# Designing a Minibinder for a Bulb-type Lectin Domain Protein

The target is a bulb-type lectin domain-containing protein from Amycolatopsis, and the binder is a 64-residue minibinder.

Target sequence: MRKTLITRMTAIAALCALLMTPLTTATANAAPARPATYHGHSLFRGDVLGPDDYLDSAGGNFILRMQTDGNLVEYWPGAGWKVCWASNTNGWPGSYATYQGDGNFVVYTSGGEPLWASNTVGGGGSTVDISESLRDYGSLYVGFTSIHYAC

Starting binder, the first template: QVEVDADDQREVTSEALVTIVESAEEGLSEEETMEVLEEEGIAEAFADNGISEDELRQKIRRAL

Co-folded model of the target and the binder:
């Protein structure tokens, strides 16, 4: 049983389009925004999460989003959109995150200045992903290193 | 990064991660999980994309 995860984007977008006043979860469609690129369940070395791009965990329970405000945030939508982890790099619109060939996972400004790093240079593994394991449910991994234990 | 098949690599990795989670929930061992991944063609696809069996086993052990 292999799934394509197309349906998740459509549910979020529909909620925001009808109202002029609330600006809460309407961030995706309050103005003409570039479409989010969905990266599947993993970033590989050399991959980039551009502004508003995201990935999710294998079970779809967690989302890692490179927000347009410059914050890299892991959410648990099924727990009321609890913030599991954040880089706290908001205030730098146009920022992007990249899993580098050296093993580091870094948030850069649009001008290429580093804002946050996982500090995993020389680490093993080839993917950034989110654990669905019951032992560390929602842990964010850079290669083999957990940079955030459990949601 | 030398990925002519980057979309295939992502798809195979996604399938592997899903299978590993399902296998751990079913109580399968590391070797039983590897057998499932081999039967699904996922382990071979990993090797074809240059991702080591050891990395695949590390992901399984993480889930156990």
């Amino acid at each position: 049983m292999r799934k394509t995860l197309i349906t998740r984007m459509t549910a979020i977008a529909a909620l925001c389009a009808l109202l002029m006043t609330p600006l809460t979860t309407a961030t995706a469609n309050a103005a003409p925004a570039r479409p989010a690129t969905y990266h599947g369940h993993s970033l590989f070395r050399g991959d980039v999460l551009g502004p508003d791009d995201y990935l999710d965990s294998a079970g779809g329970n967690f989302i890692l989003r490179m927000q347009t405000d410059g914050n890299l945030v892991e959410y648990w939508p099924g727990a009321g959109w609890k913030v599991c982890w954040a880089s706290n790099t908001n205030g730098w619109p146009g920022s992007y995150a990249t899993y580098q060939g050296d093993g580091n996972f870094v948030v850069y400004t649009s001008g290429g200045e580093p804002l946050w790093a996982s500090n995993t240079v020389g680490g093993g593994g080839s993917t950034v992903d989110i654990s669905e394991s019951l032992r560390d449910y929602g842990s964010l991994y850079v290669g083999f290193t957990s940079i955030h234990y459990a949601c | 990064q030398v990925e002519v098949d980057a979309d295939d690599q992502r798809e195979v990795t996604s399938e592997a991660l899903v299978t590993i989670v399902e296998s751990a929930e079913e109580g399968l061992s590391e070797e039983e999980t590897m057998e499932v991944l081999e039967e699904e063609g996922i382990a071979e696809a990993f090797a074809d994309n240059g991702i080591s069996e050891d990395e695949l086993r590390q992901k399984i052990r993480r889930a156990l």

Every structure here is modelled, and whether a mutation helps, hurts or leaves binding unchanged is a computed judgement, not a measurement; real binding is unknown.

## Step 1: Q58L and K59E

Problem: In the template's last helix, binder Gln58 lies against target Phe144, while binder Lys59 hydrogen-bonds to target Thr127 and forms a salt bridge with target Asp129. What happens if Gln58 becomes leucine and Lys59 becomes glutamate?

Solution: Predicted binding is weaker, and the template stays. The model gives no reliable placement for either new side chain. Glu59 would put a negative charge near Asp129, a likely source of repulsion, but the two mutations are not separated here.

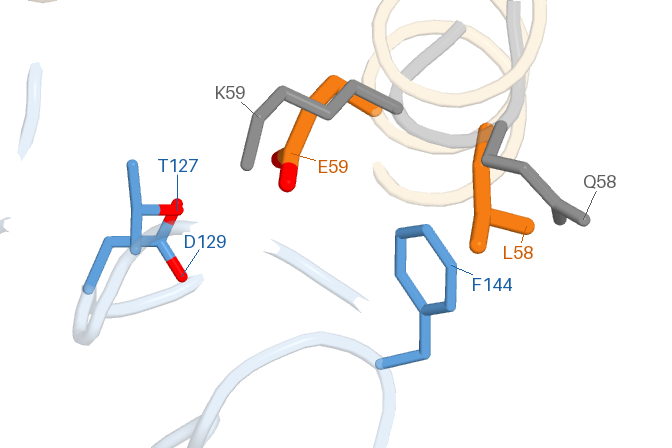
Close-up of Q58L and K59E with target residues Thr127, Asp129 and Phe144; old side chains are gray, new ones orange and target residues blue. Here and below, any dashes link polar atoms that lie close in one sampled model; a bond that most other predictions lack is treated as absent in the text.

## Step 2: V18E

Problem: Binder Val18, on the first helix, makes a nonpolar contact with target Ala58. Can a charged glutamate take its place?

Solution: The modelled interface holds level, so the template is unchanged. Glu18 gives up Ala58 and instead touches and hydrogen-bonds to target His41. The new polar contact probably offsets the lost nonpolar one.

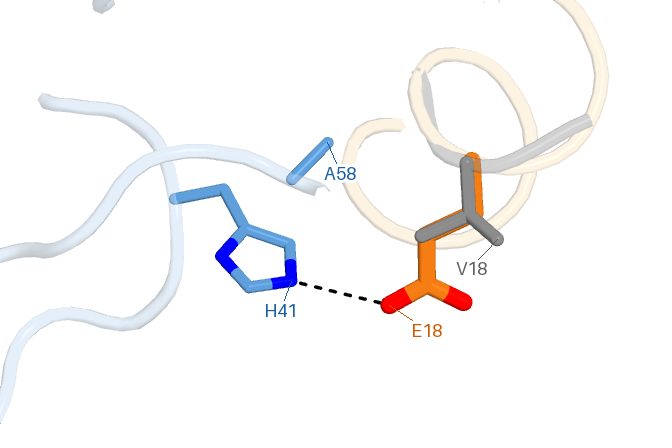
Close-up of V18E with target residues His41 and Ala58.

## Step 3: Q58E

Problem: Gln58 returns, this time alone. It rests on target Phe144 in the template. Does glutamate, similar in size but negatively charged, do the same job?

Solution: Predicted binding is essentially unchanged, and the template is kept. Glu58 still rests on Phe144. The two side chains are alike in size and both polar, which may be why the swap costs so little.

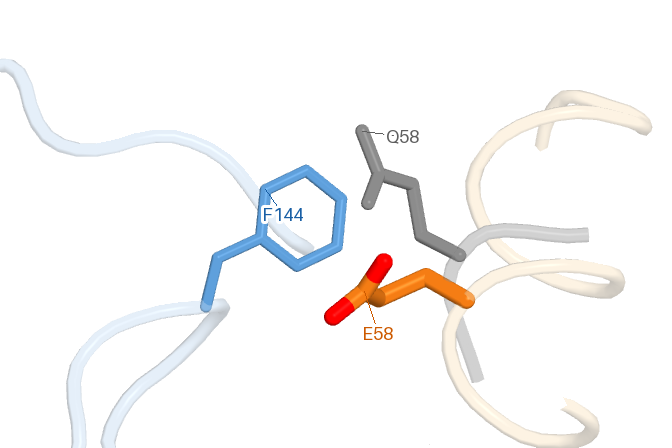
Close-up of Q58E with target residue Phe144.

## Step 4: V21A and E55K

Problem: Binder Val21, on the first helix, contacts target Glu132. On the last helix, binder Glu55 touches target Gly125, Ser126 and Phe144, and hydrogen-bonds to both the side chain and the backbone of Ser126. What if Val21 shrinks to alanine while Glu55 becomes lysine?

Solution: The modelled interface deteriorates, and the pair is dropped. Neither new residue is placed with confidence. Lysine cannot accept hydrogen bonds through its side chain as glutamate can, which may matter at Ser126, but the trimmed Val21 could also contribute.

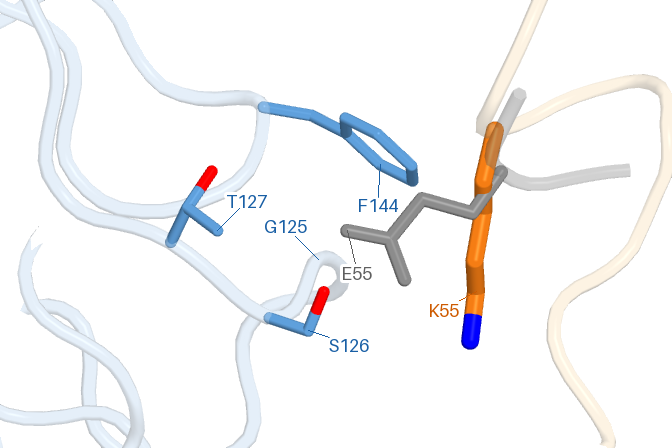
Close-up of E55K with target residues Gly125, Ser126, Thr127 and Phe144.

## Step 5: Q1S

Problem: Binder Gln1 opens the first strand and has no lasting contact with the target. Does shortening it to serine matter?

Solution: No real change is predicted, and the template stands. Ser1 makes no lasting contact either, which fits a position away from the interface.

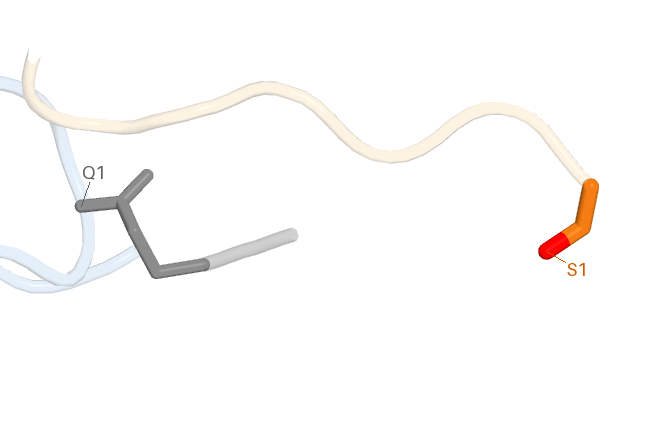
Close-up of Q1S, with the old binder laid onto the new pose; no target residue is close enough to be drawn.

## Step 6: V36A

Problem: Binder Val36, on the second helix, also has no lasting contact with the target. Would the smaller alanine alter binding?

Solution: Predicted binding stays about where it was, so the template carries on. Ala36 is equally remote from the target, and nothing at the interface depends on it directly.

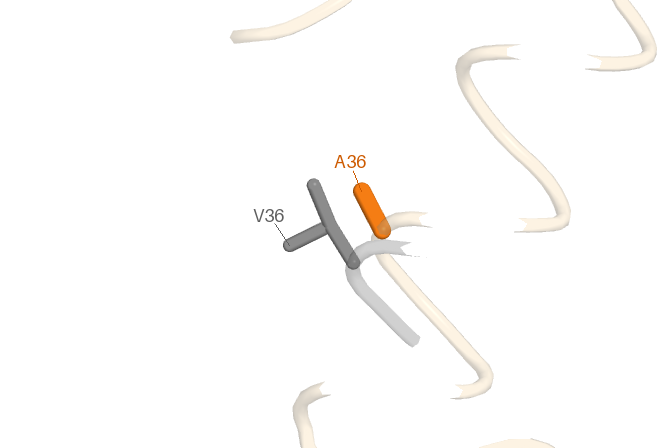
Close-up of V36A; no target residue is close enough to be drawn.

## Step 7: R62Y

Problem: Near the end of the last helix, binder Arg62 forms a salt bridge with target Asp129 and lies against target Tyr141. Can tyrosine, an aromatic residue without the positive charge, replace it?

Solution: Predicted binding is weaker, and Arg62 remains in the template. The model offers no dependable position for Tyr62. The likely cost is the lost charge pairing with Asp129, which tyrosine cannot supply.

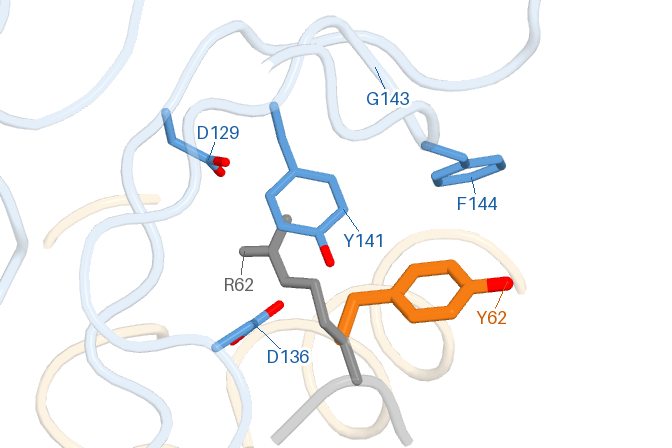
Close-up of R62Y, with the variant laid onto the earlier design's pose, and target residues including Asp129, Tyr141 and Phe144.

## Step 8: S14H and E15I

Problem: On the first helix, binder Ser14 touches target His41, while its neighbor Glu15 has no steady partner on the target. What do a histidine at 14 and an isoleucine at 15 do together?

Solution: The modelled interface is neither better nor worse overall, and the template is retained. His14 reaches target Gly40 as well as His41, and its side chain hydrogen-bonds to the His41 backbone. Ile15 finds no partner. Why the added contacts bring no predicted gain is not clear from the model.

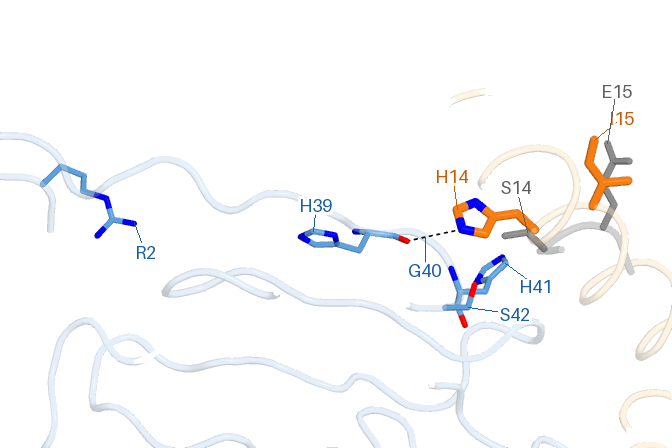
Close-up of S14H and E15I with target residues including His39, Gly40, His41 and Ser42.

## Step 9: S14D and R62W

Problem: Ser14 still touches target His41, and Arg62 still pairs with target Asp129 beside Tyr141. How does the template respond to aspartate at 14 and tryptophan at 62?

Solution: The modelled interface deteriorates, so both mutations are set aside. Neither side chain settles into a trustworthy position. Trp62 would lack the positive charge that meets Asp129, a plausible cause, though the contribution of Asp14 cannot be separated.

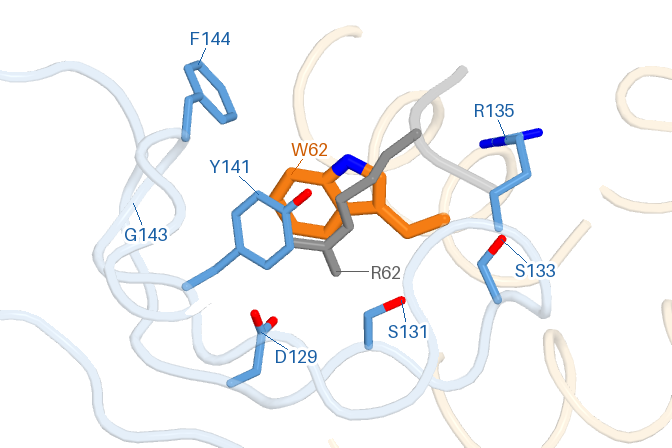
Close-up of R62W with target residues including Asp129, Ser131, Tyr141 and Phe144.

## Step 10: E55D

Problem: Glu55 contacts target Gly125, Ser126 and Phe144 and hydrogen-bonds twice to Ser126. Does aspartate, with the same charge on a shorter side chain, still serve?

Solution: Predicted binding is much the same, and the template does not change. Asp55 keeps both hydrogen bonds to Ser126 and its contacts with Gly125 and Phe144, although binder Lys59 loses its salt bridge with target Asp129. The shared acidic group probably preserves the key interactions.

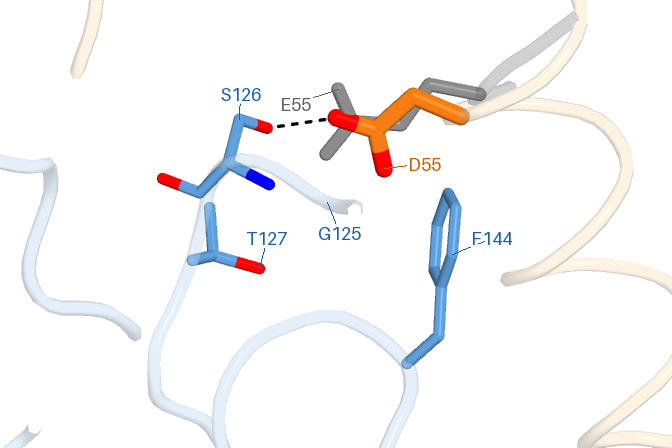
Close-up of E55D with target residues Gly125, Ser126, Thr127 and Phe144.

## Step 11: T13V

Problem: Binder Thr13, on the first helix, sits against target Phe44. What follows if its hydroxyl group is exchanged for a methyl, giving valine?

Solution: Predicted binding is stronger, and T13V enters the template. Val13 still meets Phe44, where a fully nonpolar side chain probably suits the aromatic ring better. Elsewhere, Ser14 gains a hydrogen bond to the His41 backbone and binder Ile51 reaches target Ser126, while binder Gln9 loses Phe44.

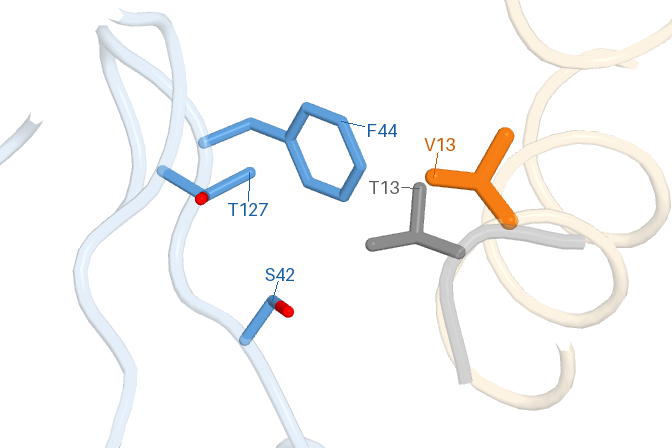
Close-up of T13V with target residues Ser42, Phe44 and Thr127.

## Step 12: R10E and I51F

Problem: In the new template, binder Arg10 touches target Phe44 and forms a salt bridge with target Asp47. Binder Ile51, in a loop, contacts target Phe44 and Ser126. What if Arg10 becomes glutamate and Ile51 becomes phenylalanine?

Solution: The modelled interface improves greatly, and both mutations join the template. Glu10 gives up Asp47 but hydrogen-bonds to the His41 backbone and touches Gly40 and Phe44. Phe51 keeps the same partners as Ile51, perhaps gaining from an aromatic pairing with Phe44. The gain belongs to the pair; neither mutation can claim it alone.

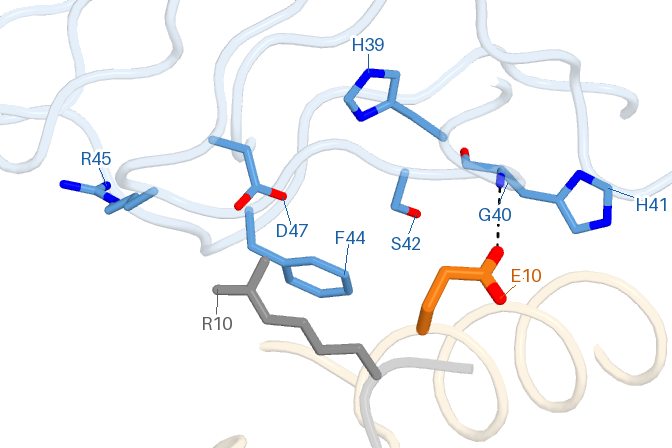
Close-up of R10E with target residues including Gly40, His41, Phe44 and Asp47.

## Step 13: E10F

Problem: Glu10 now hydrogen-bonds to the backbone of target His41 and touches Gly40 and Phe44. With Phe44 so near, could a phenylalanine at 10 do better?

Solution: Predicted binding is much weaker, and Glu10 stays in the template. Phe10 has no reliable modelled placement. Its side chain cannot form the hydrogen bond that Glu10 makes, which is a likely part of the loss.

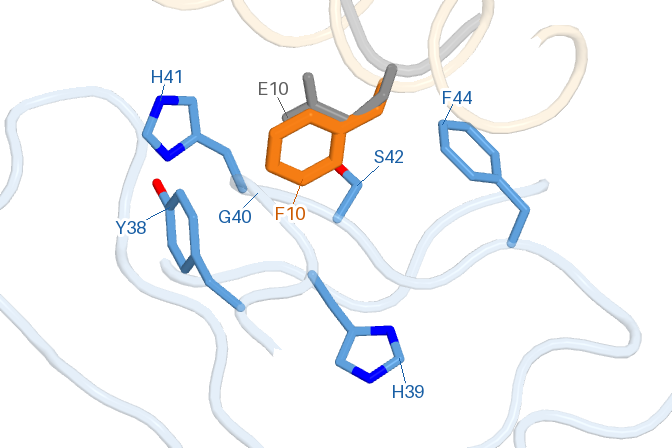
Close-up of E10F, with the variant laid onto the earlier design's pose, and target residues including Gly40, His41 and Phe44.

## Step 14: E15A

Problem: Glu15 still has no steady contact with the target. What does cutting it back to alanine do?

Solution: Predicted binding is stronger, and E15A is carried forward. The whole pose shifts: Ala15 now touches target Met9, binder Val2 contacts Met9 and pairs backbone to backbone with target Thr7, and binder Glu3 reaches target Thr4. A small, uncharged residue may let the binder sit closer to Met9.

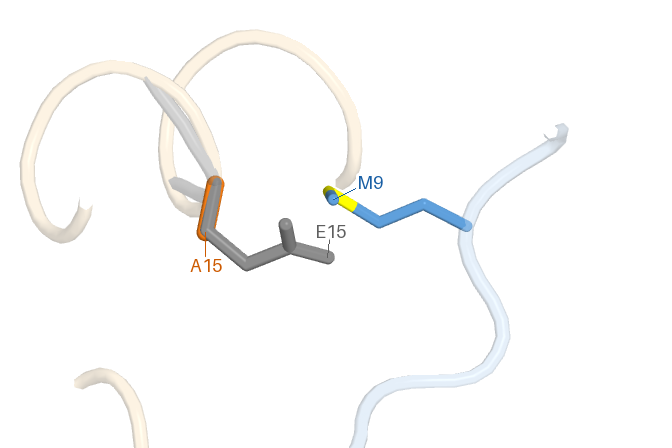
Close-up of E15A, with the old binder laid onto the new pose, and target residue Met9.

## Step 15: V21L and T33I

Problem: In the current template, Val21 touches target Glu132 and Ser133, and binder Thr33, on the second helix, has no steady target contact. Do a larger leucine at 21 and an isoleucine at 33 help?

Solution: Predicted binding barely moves, and the template is kept. Leu21 trades Ser133 for Ala58, while Ile33 remains without a partner. Binder Leu17 loses Ala58, and the Arg62 backbone gains a hydrogen bond to Ser133. These exchanges may roughly cancel.

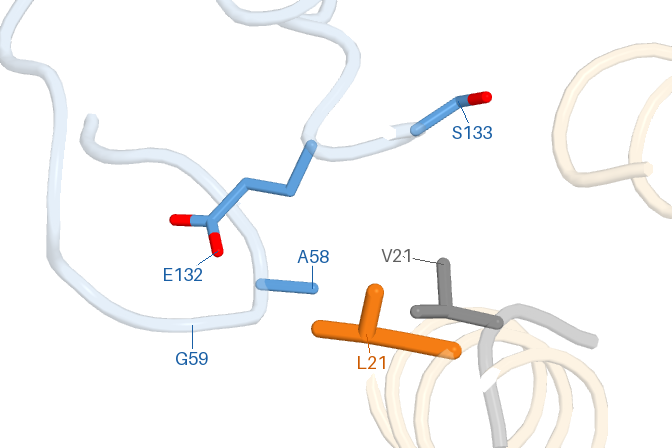
Close-up of V21L with target residues Ala58, Gly59, Glu132 and Ser133.

## Step 16: Q58I

Problem: Gln58 continues to rest on target Phe144. Would isoleucine, nonpolar and branched, make more of that ring?

Solution: The modelled interface deteriorates, so Gln58 stays. Ile58 still touches Phe144, but Leu17 loses Ala58. Losing the polar group at 58 may be the cost, since glutamate was tolerated there; the contacts alone do not settle it.

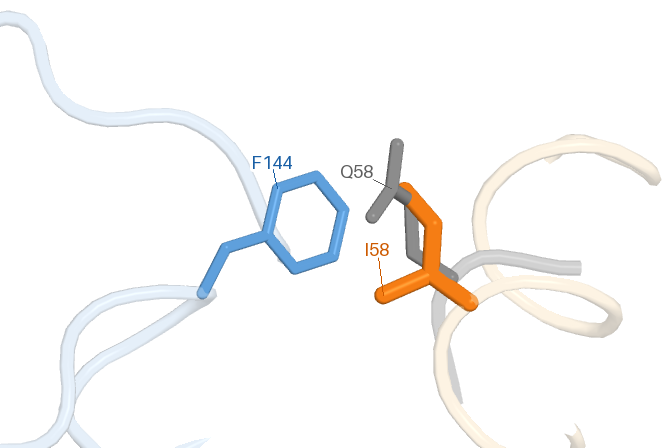
Close-up of Q58I with target residue Phe144.

## The final design

The best design is the template from step 14, carrying T13V, R10E, I51F and E15A. Its predicted binding is far stronger than that of the starting binder.

Final binder sequence: QVEVDADDQEEVVSAALVTIVESAEEGLSEEETMEVLEEEGIAEAFADNGFSEDELRQKIRRAL

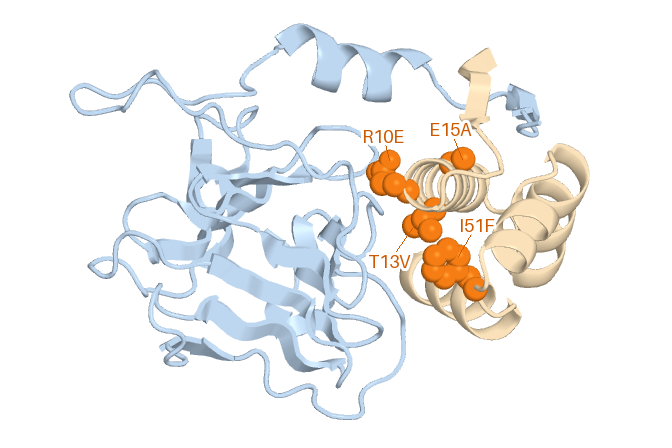
The whole final complex, with the target pale blue, the binder pale orange and the side chains that differ from the start shown as orange spheres.

## What this target wants from a binder

The predictions favor a first helix that meets target Phe44 with a nonpolar residue at 13 and offers glutamate at 10 to the His41 backbone. Phenylalanine at 10 is strongly disfavored. Phenylalanine at 51 also faces Phe44, but its benefit was seen only together with R10E. At 15, small alanine beside Met9 is favored over glutamate.

On the last helix, keep Arg62 opposite Asp129; both aromatic replacements fared worse, though one came with S14D. Lys59 probably plays a similar role, but was never tested alone. An acidic residue at 55 suits Ser126, with aspartate and glutamate predicted about equal. At 58, polar glutamine or glutamate is safer beside Phe144 than isoleucine.

Position 18 accepts valine or glutamate, and 21 appears to accept valine or leucine. The first strand of the final model also pairs with target residues Lys3, Leu5 and Thr7 through its backbone, a feature worth preserving although it was not tested directly. Above all, avoid trading a charge or hydrogen bond that has a partner for extra greasy or aromatic surface.